# Substitutions in a minibinder against a Bacteroidota cupin

The target was a cupin from Bacteroidota.

Target sequence: MSKEKEPTQEVEYQKSKVFIVVEIIEYIPNSVLIKTIIKKSTGNVSAVSFDTGETLMEKISPFDTFIQVIDGKAEVLINDVSNHLDTGQSIIIPAHSRNTIKANVRFKMISTIIKSGYEEVS

Starting binder: QNYKNARKLILPLTEDIDGDEVIRYFKKIGLQPLIIEQEGDDVKMIFYVEEDVYEEGKKYLESV

Backbone model:
Amino acid sequence: MSKEKEPTQEVEYQKSKVFIVVEIIEYIPNSVLIKTIIKKSTGNVSAVSFDTGETLMEKISPFDTFIQVIDGKAEVLINDVSNHLDTGQSIIIPAHSRNTIKANVRFKMISTIIKSGYEEVS
Amino acid sequence: QNYKNARKLILPLTEDIDGDEVIRYFKKIGLQPLIIEQEGDDVKMIFYVEEDVYEEGKKYLESV
């Protein structure tokens, strides 16, 4: 059996190498591209690009999601309330909220989710 | 608009598959939003299609 099929090592971006996040992800026509940077059972970090006009609709997550816009402009609806983010701006999408992410113009973002709270809540 | 009746098709990309050609095919048959997920070297395309074209889309993906 191949040992290189362990998800965490083969799934993540190469460690100990300097990179520029906006450069590791590209726009794909008519698509949303999601590229894993870090993926653990306790959380993940992804780069995401939206072509113009794309939407990720109605999502309810049991976790907070930290969004950082790194190129272009995003519209994030949280419980139907619109929030417009320029490059360099961020927002936390609360756990259990309805959210929609819309690309009125194409944009890139970093999405971070922390899933563990055991050492914090107990 | 909403994905309640949409079926999900997943295509793992290999070097032999022309992803642009696949995207054009699904656009022609009424593609709902396309998501591309990349985890390390593994890339997959996710298509949401209506029930009435699901089997056609599935057969197409098997042929690529």
């Amino acid at each position: 059996m191949s040992k290189e099929k362990e998800p965490t090592q083969e799934v993540e971006y190469q460690k100990s190498k300097v990179f520029i996040v906006v450069e590791i992800i590209e726009y794909i026509p008519n698509s949303v591209l999601i590229k894993t940077i870090i993926k653990k059972s306790t959380g993940n970090v992804s780069a995401v690009s939206f072509d113009t006009g794309e939407t990720l609709m109605e999502k309810i997550s049991p976790f907070d999601t930290f969004i950082q816009v790194i190129d272009g402009k995003a519209e994030v609806l949280i419980n139907d309330v619109s929030n417009h983010l320029d490059t360099g701006q961020s927002i936390i999408i609360p756990a259990h909220s309805r959210n929609t992410i819309k690309a009125n113009v194409r944009f890139k973002m970093i999405s971070t989710i922390i899933k563990s709270g055991y050492e914090e809540v107990s | 608009q909403n994905y309640k009746n949409a079926r999900k098709l997943i295509l793992p990309l290999t070097e032999d598959i022309d992803g642009d050609e696949v995207i054009r095919y699904f656009k022609k048959i009424g593609l709902q939003p396309l998501i591309i997920e990349q985890e390390g070297d593994d890339v997959k395309m996710i298509f949401y299609v209506e029930e009435d074209v699901y089997e056609e889309g599935k057969k197409y993906l098997e042929s690529v």

All structures and effects described here came from computational prediction, and none was confirmed by experiment.

## Trial 1: Gln38Tyr

Gln38Tyr lowered predicted affinity relative to the starting design, which served as the first reference. Gln38, in the binder's second strand, had formed backbone hydrogen bonds with target Ile34 and Thr36 and rested against target Lys35. The tyrosine variant could not be placed reliably on the target, so a poor fit of the ring beside Lys35 is only a guess. The substitution was dropped.

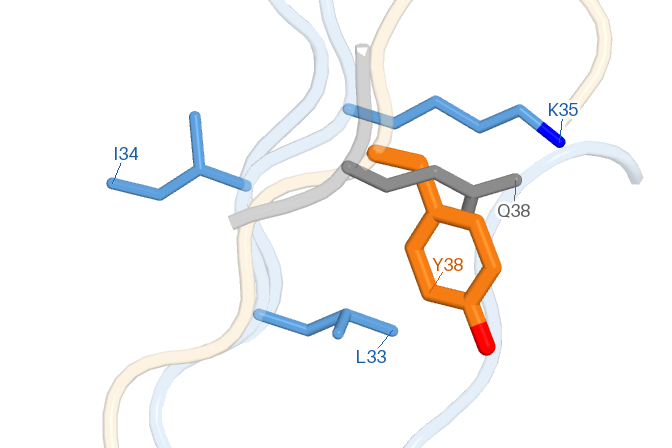
Gln38Tyr beside target Leu33, Ile34 and Lys35, with the old side chain in gray, the new one in orange and target residues in blue. Each close-up shows one of several predicted models, with close polar atoms joined by dashes; a bond that most other predictions lack is treated as absent in the text.

## Trial 2: Leu34Trp/Ile36Glu/Asp41Tyr

With Leu34Trp/Ile36Glu/Asp41Tyr, computed binding went down sharply, and the reference stood. Binder Ile36 had lain against target Ile28, Ser31 and Leu33, while the binder's loop residues Leu34 and Asp41 had touched target Ser31 and grazed target Glu10, respectively. Putting a charge into the largely nonpolar surroundings of Ile36 was plausibly costly, but no dependable binding geometry emerged and the substitutions were not separated.

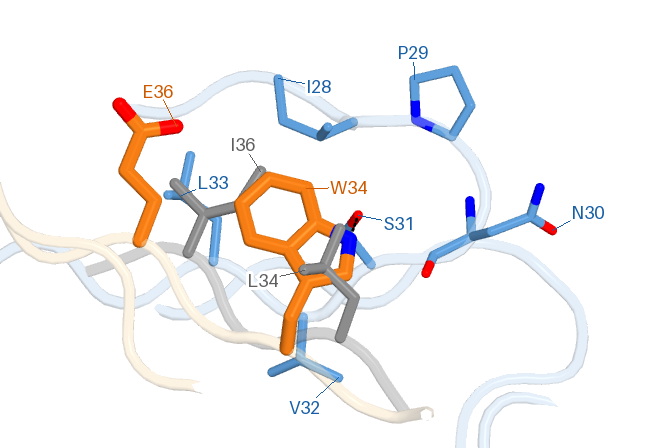
Ile36Glu and Leu34Trp along the target stretch from Ile28 to Leu33.

## Trial 3: Leu34Tyr

Leu34Tyr left predicted affinity essentially unchanged and was not kept. Like leucine, the tyrosine touched target Ser31 and bonded through its backbone to target Val32. It added contact with target Asn30 and hydrogen bonds to Ser31 and the Pro29 backbone, which may only have replaced bonds to water.

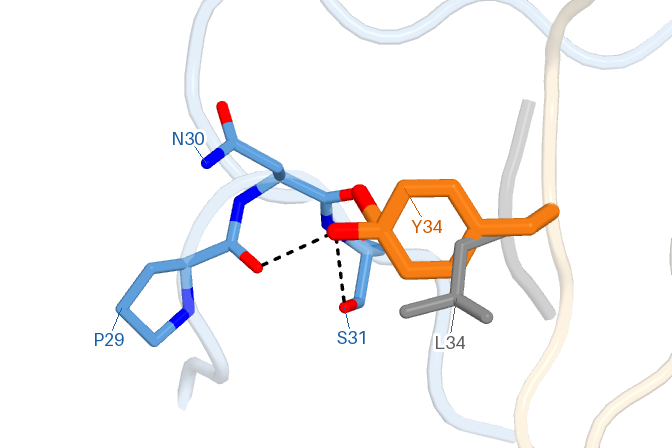
Leu34Tyr near target Pro29, Asn30 and Ser31.

## Trial 4: Gly19Met/Asp20Gln/Gln38Glu

The predicted effect of Gly19Met/Asp20Gln/Gln38Glu was positive, making this the new reference. In the binder's first helix, two positions that had lacked lasting contacts now reached the target, Met19 at Ile28 and Gln20 at Pro29. Binder Glu38 preserved the strand's backbone bonds and added a salt bridge to target Lys35. The helix contacts, the charge pairing or both could have contributed.

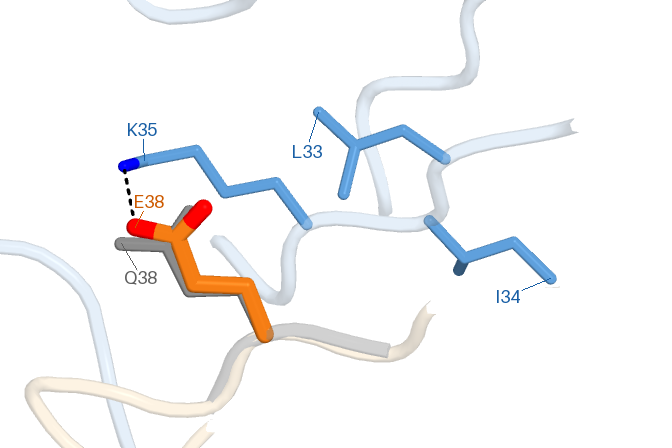
Gln38Glu with target Leu33, Ile34 and Lys35.

## Trial 5: Pro33Ala

Pro33Ala increased predicted affinity and was carried forward. The proline, in the loop before the binder's second strand, had leaned on target Leu56. Alanine made no persistent contact, although neighbouring binder Leu34 regained its contact with target Ser31. A less constrained backbone may have let the loop settle better, but the contacts alone explained little.

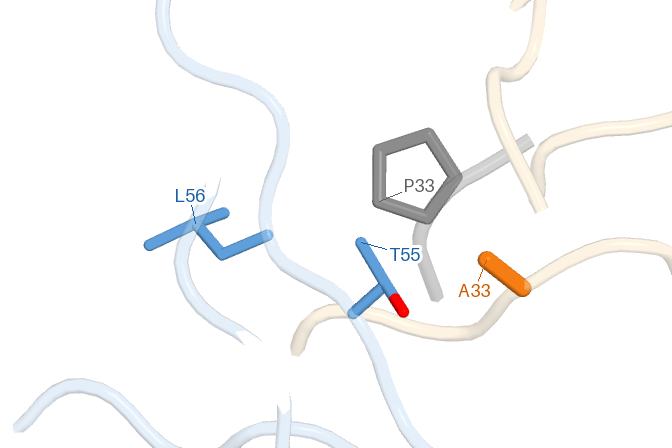
Pro33Ala next to target Thr55 and Leu56.

## Trial 6: Glu37Phe/Glu38Ile/Val64Trp

Computed binding went down with Glu37Phe/Glu38Ile/Val64Trp, and the set was discarded. Binder Phe37 settled against target Ile34, which glutamate had only brushed, and the binder's terminal Trp64 found no stable partner. Binder Ile38 retained the backbone bonds but could not form the salt bridge to target Lys35, a loss that may have outweighed the added nonpolar contact.

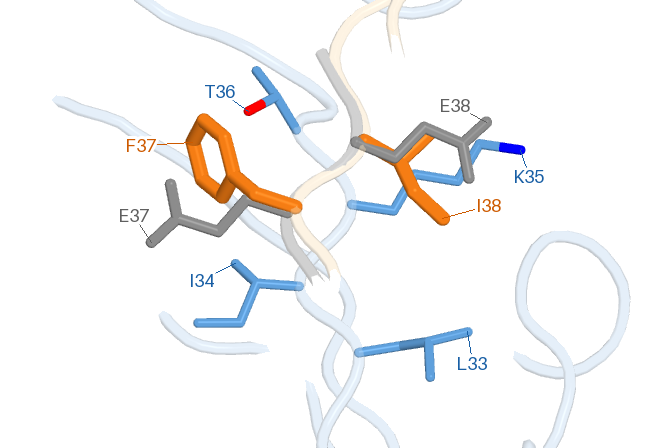
Glu38Ile and Glu37Phe opposite target Leu33, Ile34, Lys35 and Thr36.

## Trial 7: Gln1Met/Leu34Arg

Gln1Met/Leu34Arg had a strongly negative predicted effect and was rejected. Binder Arg34 gained a salt bridge to target Glu54 and a hydrogen bond to the target Asn30 backbone, while Met1 merely grazed target Thr55 and Met57. At the strand's far end, binder Glu38 gained contact with target Leu33, but Gly40 lost its backbone bond to target Val11. Accommodating arginine may have disturbed the strand's alignment.

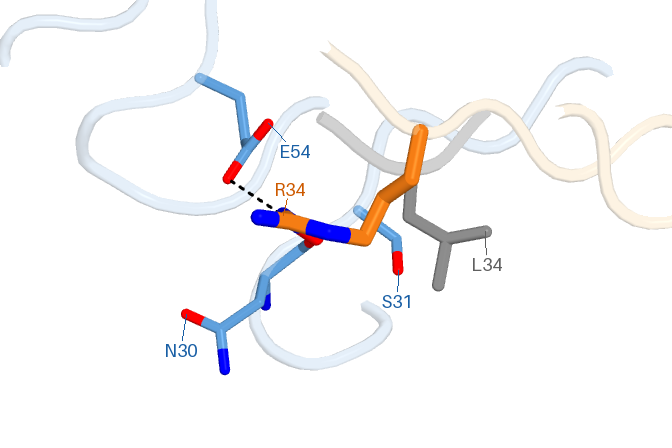
Leu34Arg with target Asn30, Ser31 and Glu54.

## Trial 8: Arg7Lys/Leu34Pro

Predicted affinity increased with Arg7Lys/Leu34Pro, and both substitutions entered the reference. Position 7, in the binder's first strand, had no regular target contact before or after. Pro34 gave up the contact with target Ser31 but held the backbone bond to Val32.

The binder also shifted, and its helix gained contacts: Gln20 bonded to the target Pro29 backbone, Ile23 met target Asn30, and Lys27 formed a salt bridge with target Glu54. Proline's restricted backbone probably favored this placement, though it was not tested alone.

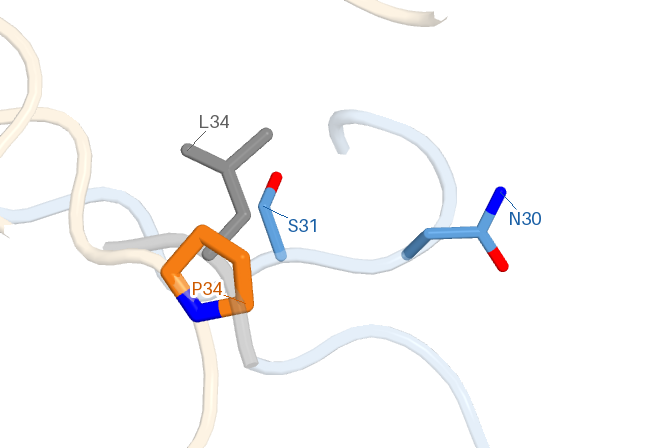
Leu34Pro beside target Asn30 and Ser31.

## Trial 9: Pro34Ala/Glu39Asp

Pro34Ala/Glu39Asp decreased predicted affinity, so the reference stayed. Binder Asp39, late in the second strand, kept the salt bridge to target Lys39 and added a hydrogen bond to target Thr36. Ala34 still bonded to target Val32, but binder Gln32 lost its bond to the target Met57 backbone and Ala33 left target Glu54. These losses suggested that the loop was less well organized without proline.

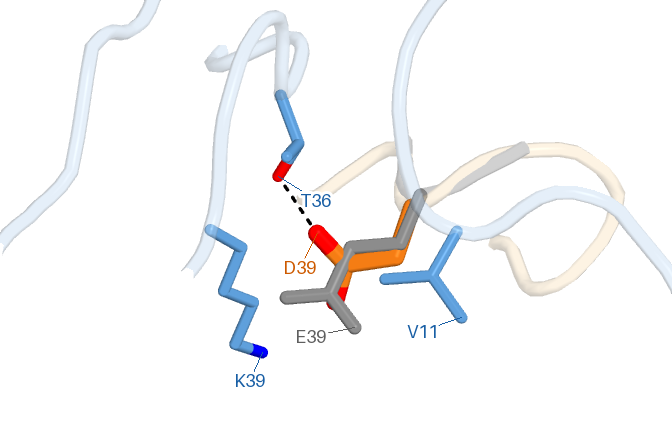
Glu39Asp among target Val11, Thr36 and Lys39.

## Trial 10: Ile35Val

Ile35Val sent computed binding down steeply and was not retained. In the binder's second strand, Ile35 had spanned target Ile34 and Leu56, whereas valine reached only Ile34. As a lone substitution removing just one carbon, it suggested that filling the space between these hydrophobic residues mattered greatly.

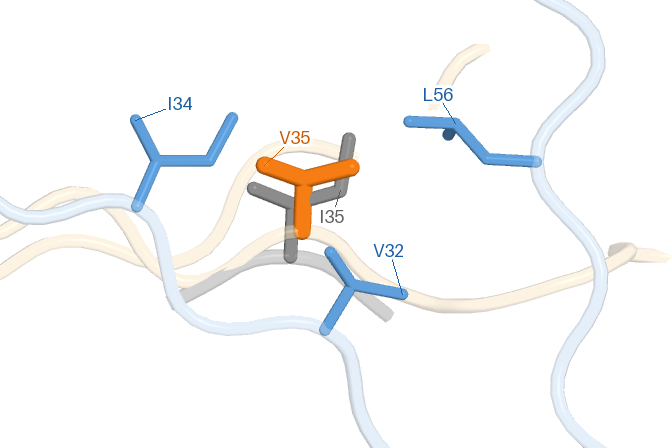
Ile35Val with target Val32, Ile34 and Leu56.

## Trial 11: Glu38Gln/Glu39Trp

The predicted effect of Glu38Gln/Glu39Trp was neutral, and the reference was unchanged. The salt bridges to target Lys35 and Lys39 both disappeared, while binder Trp39 spread across target Val11, Glu12, Thr36 and Lys39. The broad ring may have offset the lost charge pairs, or those pairs may have been worth little.

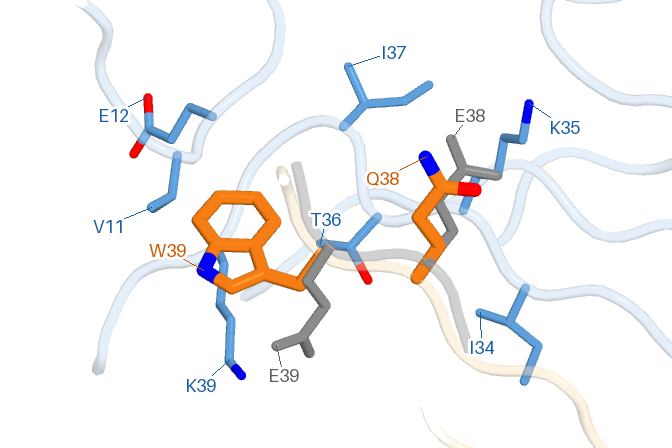
Glu38Gln and Glu39Trp near target Val11, Glu12, Lys35, Thr36 and Lys39.

## Trial 12: Ala33Met/Glu37Tyr

Ala33Met/Glu37Tyr caused a large decrease in predicted affinity and was dropped. Binder Met33 lay against target Thr55 and Leu56 instead of Glu54, and Tyr37 rested on target Ile34. Meanwhile, binder Ile23 lost target Asn30, and Gln32 lost its bond to target Met57. Either larger side chain could have unsettled the fit of the loop and helix.

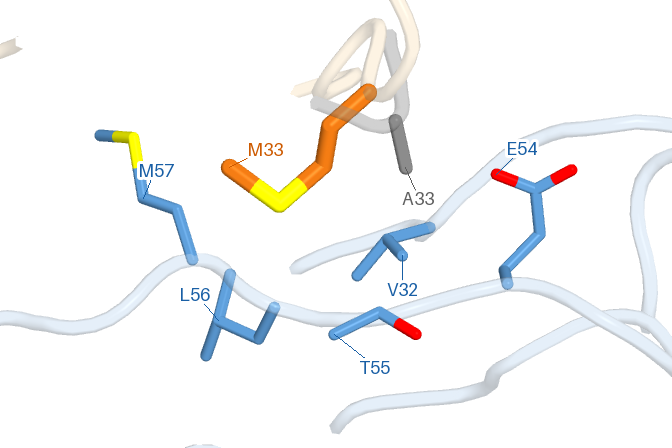
Ala33Met facing target Val32, Glu54, Thr55, Leu56 and Met57.

## Trial 13: Ile23Asn/Glu39Lys

For Ile23Asn/Glu39Lys, the predicted effect was strongly negative, and neither substitution was kept. The binder's new lysine sat close to target Lys39, replacing a salt bridge with likely repulsion. Binder Asn23 exchanged packing against target Asn30 for hydrogen bonds to Pro29, Asn30 and Ser31, while binder Gln20 lost its bond to Pro29. The like charges offered a simple explanation, but the helix change could have shared responsibility.

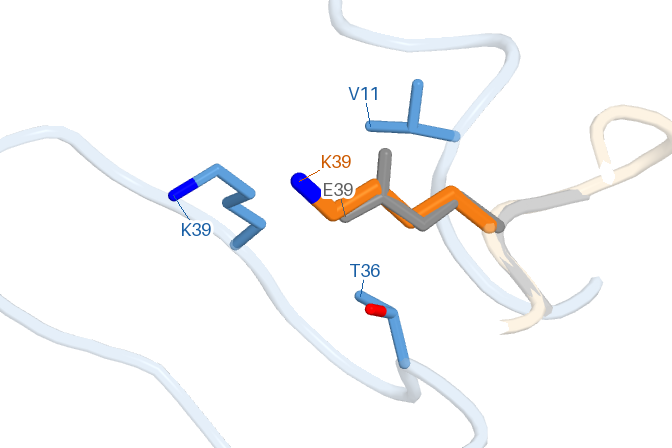
Binder Glu39Lys with target Val11, Thr36 and Lys39.

## Trial 14: Ile23Val

Computed binding held about level with Ile23Val, so isoleucine remained. Valine still reached target Asn30, although binder Gln20 lost its bond to target Pro29. The same trimming that had been costly at binder position 35 was tolerated here, perhaps because contact with a polar loop demanded a less exact fit.

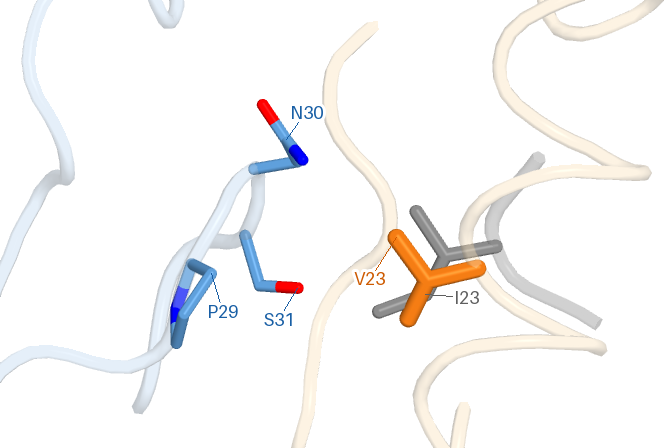
Ile23Val beside target Pro29, Asn30 and Ser31.

## Trial 15: Glu37Gln/Glu39Asp

Computed binding went up with Glu37Gln/Glu39Asp, which became the reference. Binder Glu37 had hardly reached target Ile34, but glutamine lay against it and hydrogen-bonded to its backbone and to target Thr36. Unlike a carboxylate, an amide can donate hydrogen bonds. Binder Asp39 also bonded to Thr36, this time without a salt bridge to target Lys39. Since Glu39Asp had been part of the losing pair in trial 9, Gln37 seemed the likelier contributor, though neither was isolated.

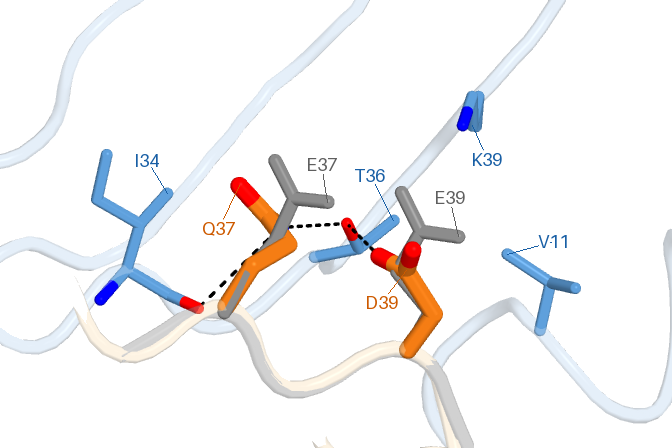
Glu39Asp and Glu37Gln with target Val11, Ile34, Thr36 and Lys39.

## Trial 16: Gln32Met/Pro34Phe/Gly40His

Predicted affinity decreased greatly with Gln32Met/Pro34Phe/Gly40His, leaving the reference in place. Binder His40 kept the backbone bond to target Val11 and added contacts with Glu10 and Glu12, and binder Phe34 touched target Ser31. However, the binder's loop at positions 32 to 34 lost its hold on target Val32, Glu54, Leu56 and Met57, and binder Ile23 left target Asn30. Those losses probably outweighed the gains.

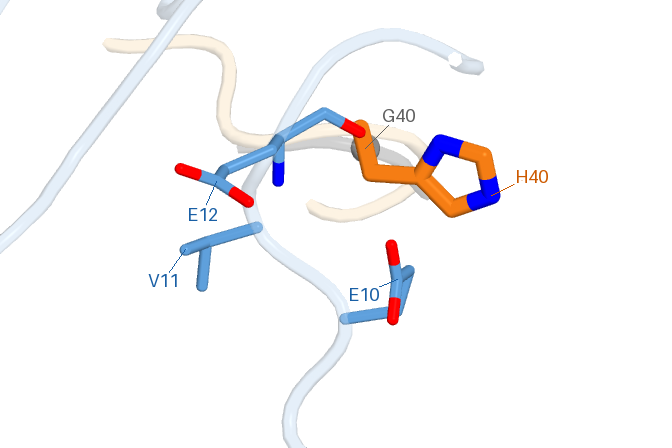
Gly40His next to target Glu10, Val11 and Glu12.

## Trial 17: Gln20Asp/Pro34Leu

Gln20Asp/Pro34Leu, which restored two starting residues, had a large negative predicted effect and was discarded. Binder Asp20 lacked glutamine's bond to target Pro29, and Leu34 returned to target Ser31. The binder shifted, separating its Tyr3, Ile23 and Lys27 from target Glu58, Asn30 and Glu54, respectively. This roughly reversed trial 8, supporting the inference that Pro34 helped position the binder.

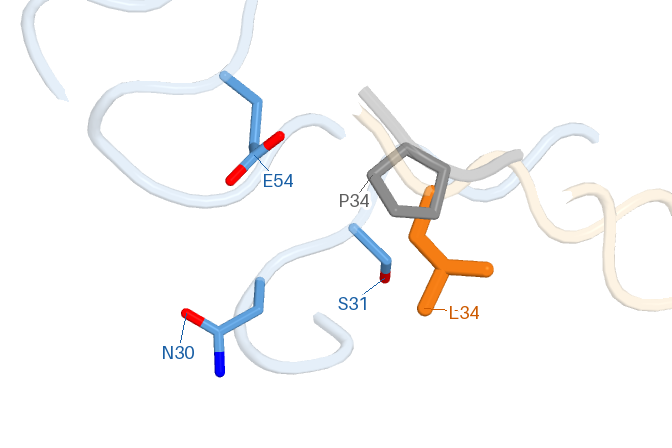
Pro34Leu with target Asn30, Ser31 and Glu54.

## Trial 18: Gln20Trp/Asp39Gln

Gln20Trp/Asp39Gln brought computed binding down and was not adopted. Binder Trp20 covered target Ile28 and Pro29 but lacked the hydrogen bond to the Pro29 backbone. Gln39 stayed against target Val11 without bonding to Thr36, and binder Gln37 lost its contacts with target Ile34. The extra nonpolar contact apparently did not repay these losses.

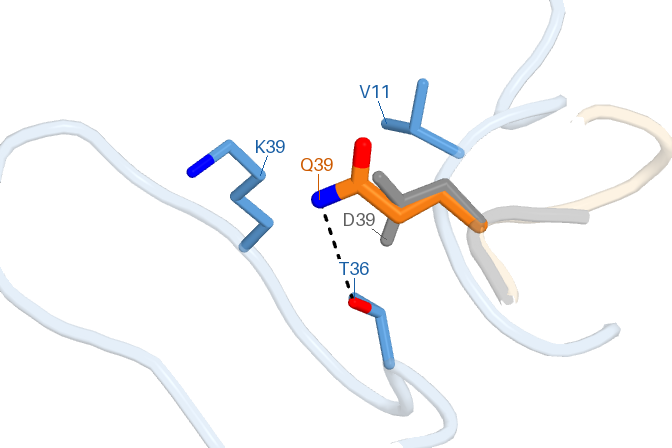
Asp39Gln near target Val11, Thr36 and Lys39.

## The final design and what the target favors

The best design was the reference from trial 15, with predicted affinity far above that of the start. It carried Arg7Lys/Gly19Met/Asp20Gln/Pro33Ala/Leu34Pro/Glu37Gln/Gln38Glu/Glu39Asp.

Final binder: QNYKNAKKLILPLTEDIDMQEVIRYFKKIGLQAPIIQEDGDDVKMIFYVEEDVYEEGKKYLESV

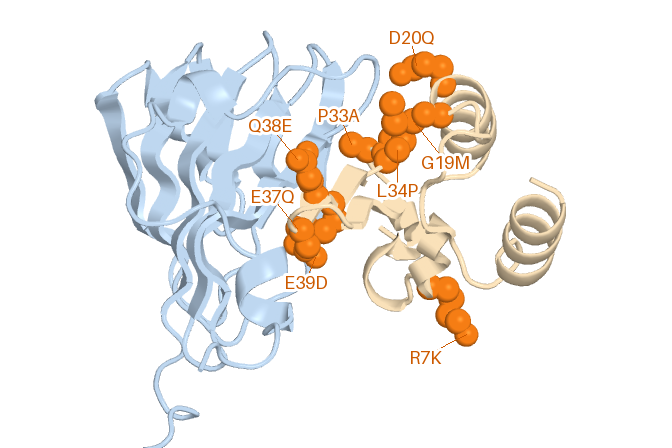
The final complex, with the target in pale blue, the binder in pale orange and side chains that differ from the start as orange spheres.

The predictions favored a binder segment, positions 34 to 40, paired through its backbone with target Val32, Ile34, Thr36 and Val11. Its hydrophobic center was Ile35, long enough to reach target Leu56, alongside Ile36. Polar side chains suited the rest: an amide at 37 and a short acid at 39 for target Thr36, and an acid at 38 for target Lys35, although Gln38 with Trp39 was tolerated.

In the binder's loop, the favored combination was a hydrogen-bonding Gln32, a small Ala33 and a rigid Pro34. On the helix, it was a hydrogen-bond donor at 20, isoleucine or valine at 23, and Lys27 opposite target Glu54. Many of these preferences came from combined substitutions and remained inferences.

The predictions argued most directly against valine at binder position 35 and tyrosine at 38. Less directly, they disfavored a charge at 36, lysine at 39, bulky residues at 33 or 37, and replacing Pro34, even when a replacement added contacts of its own.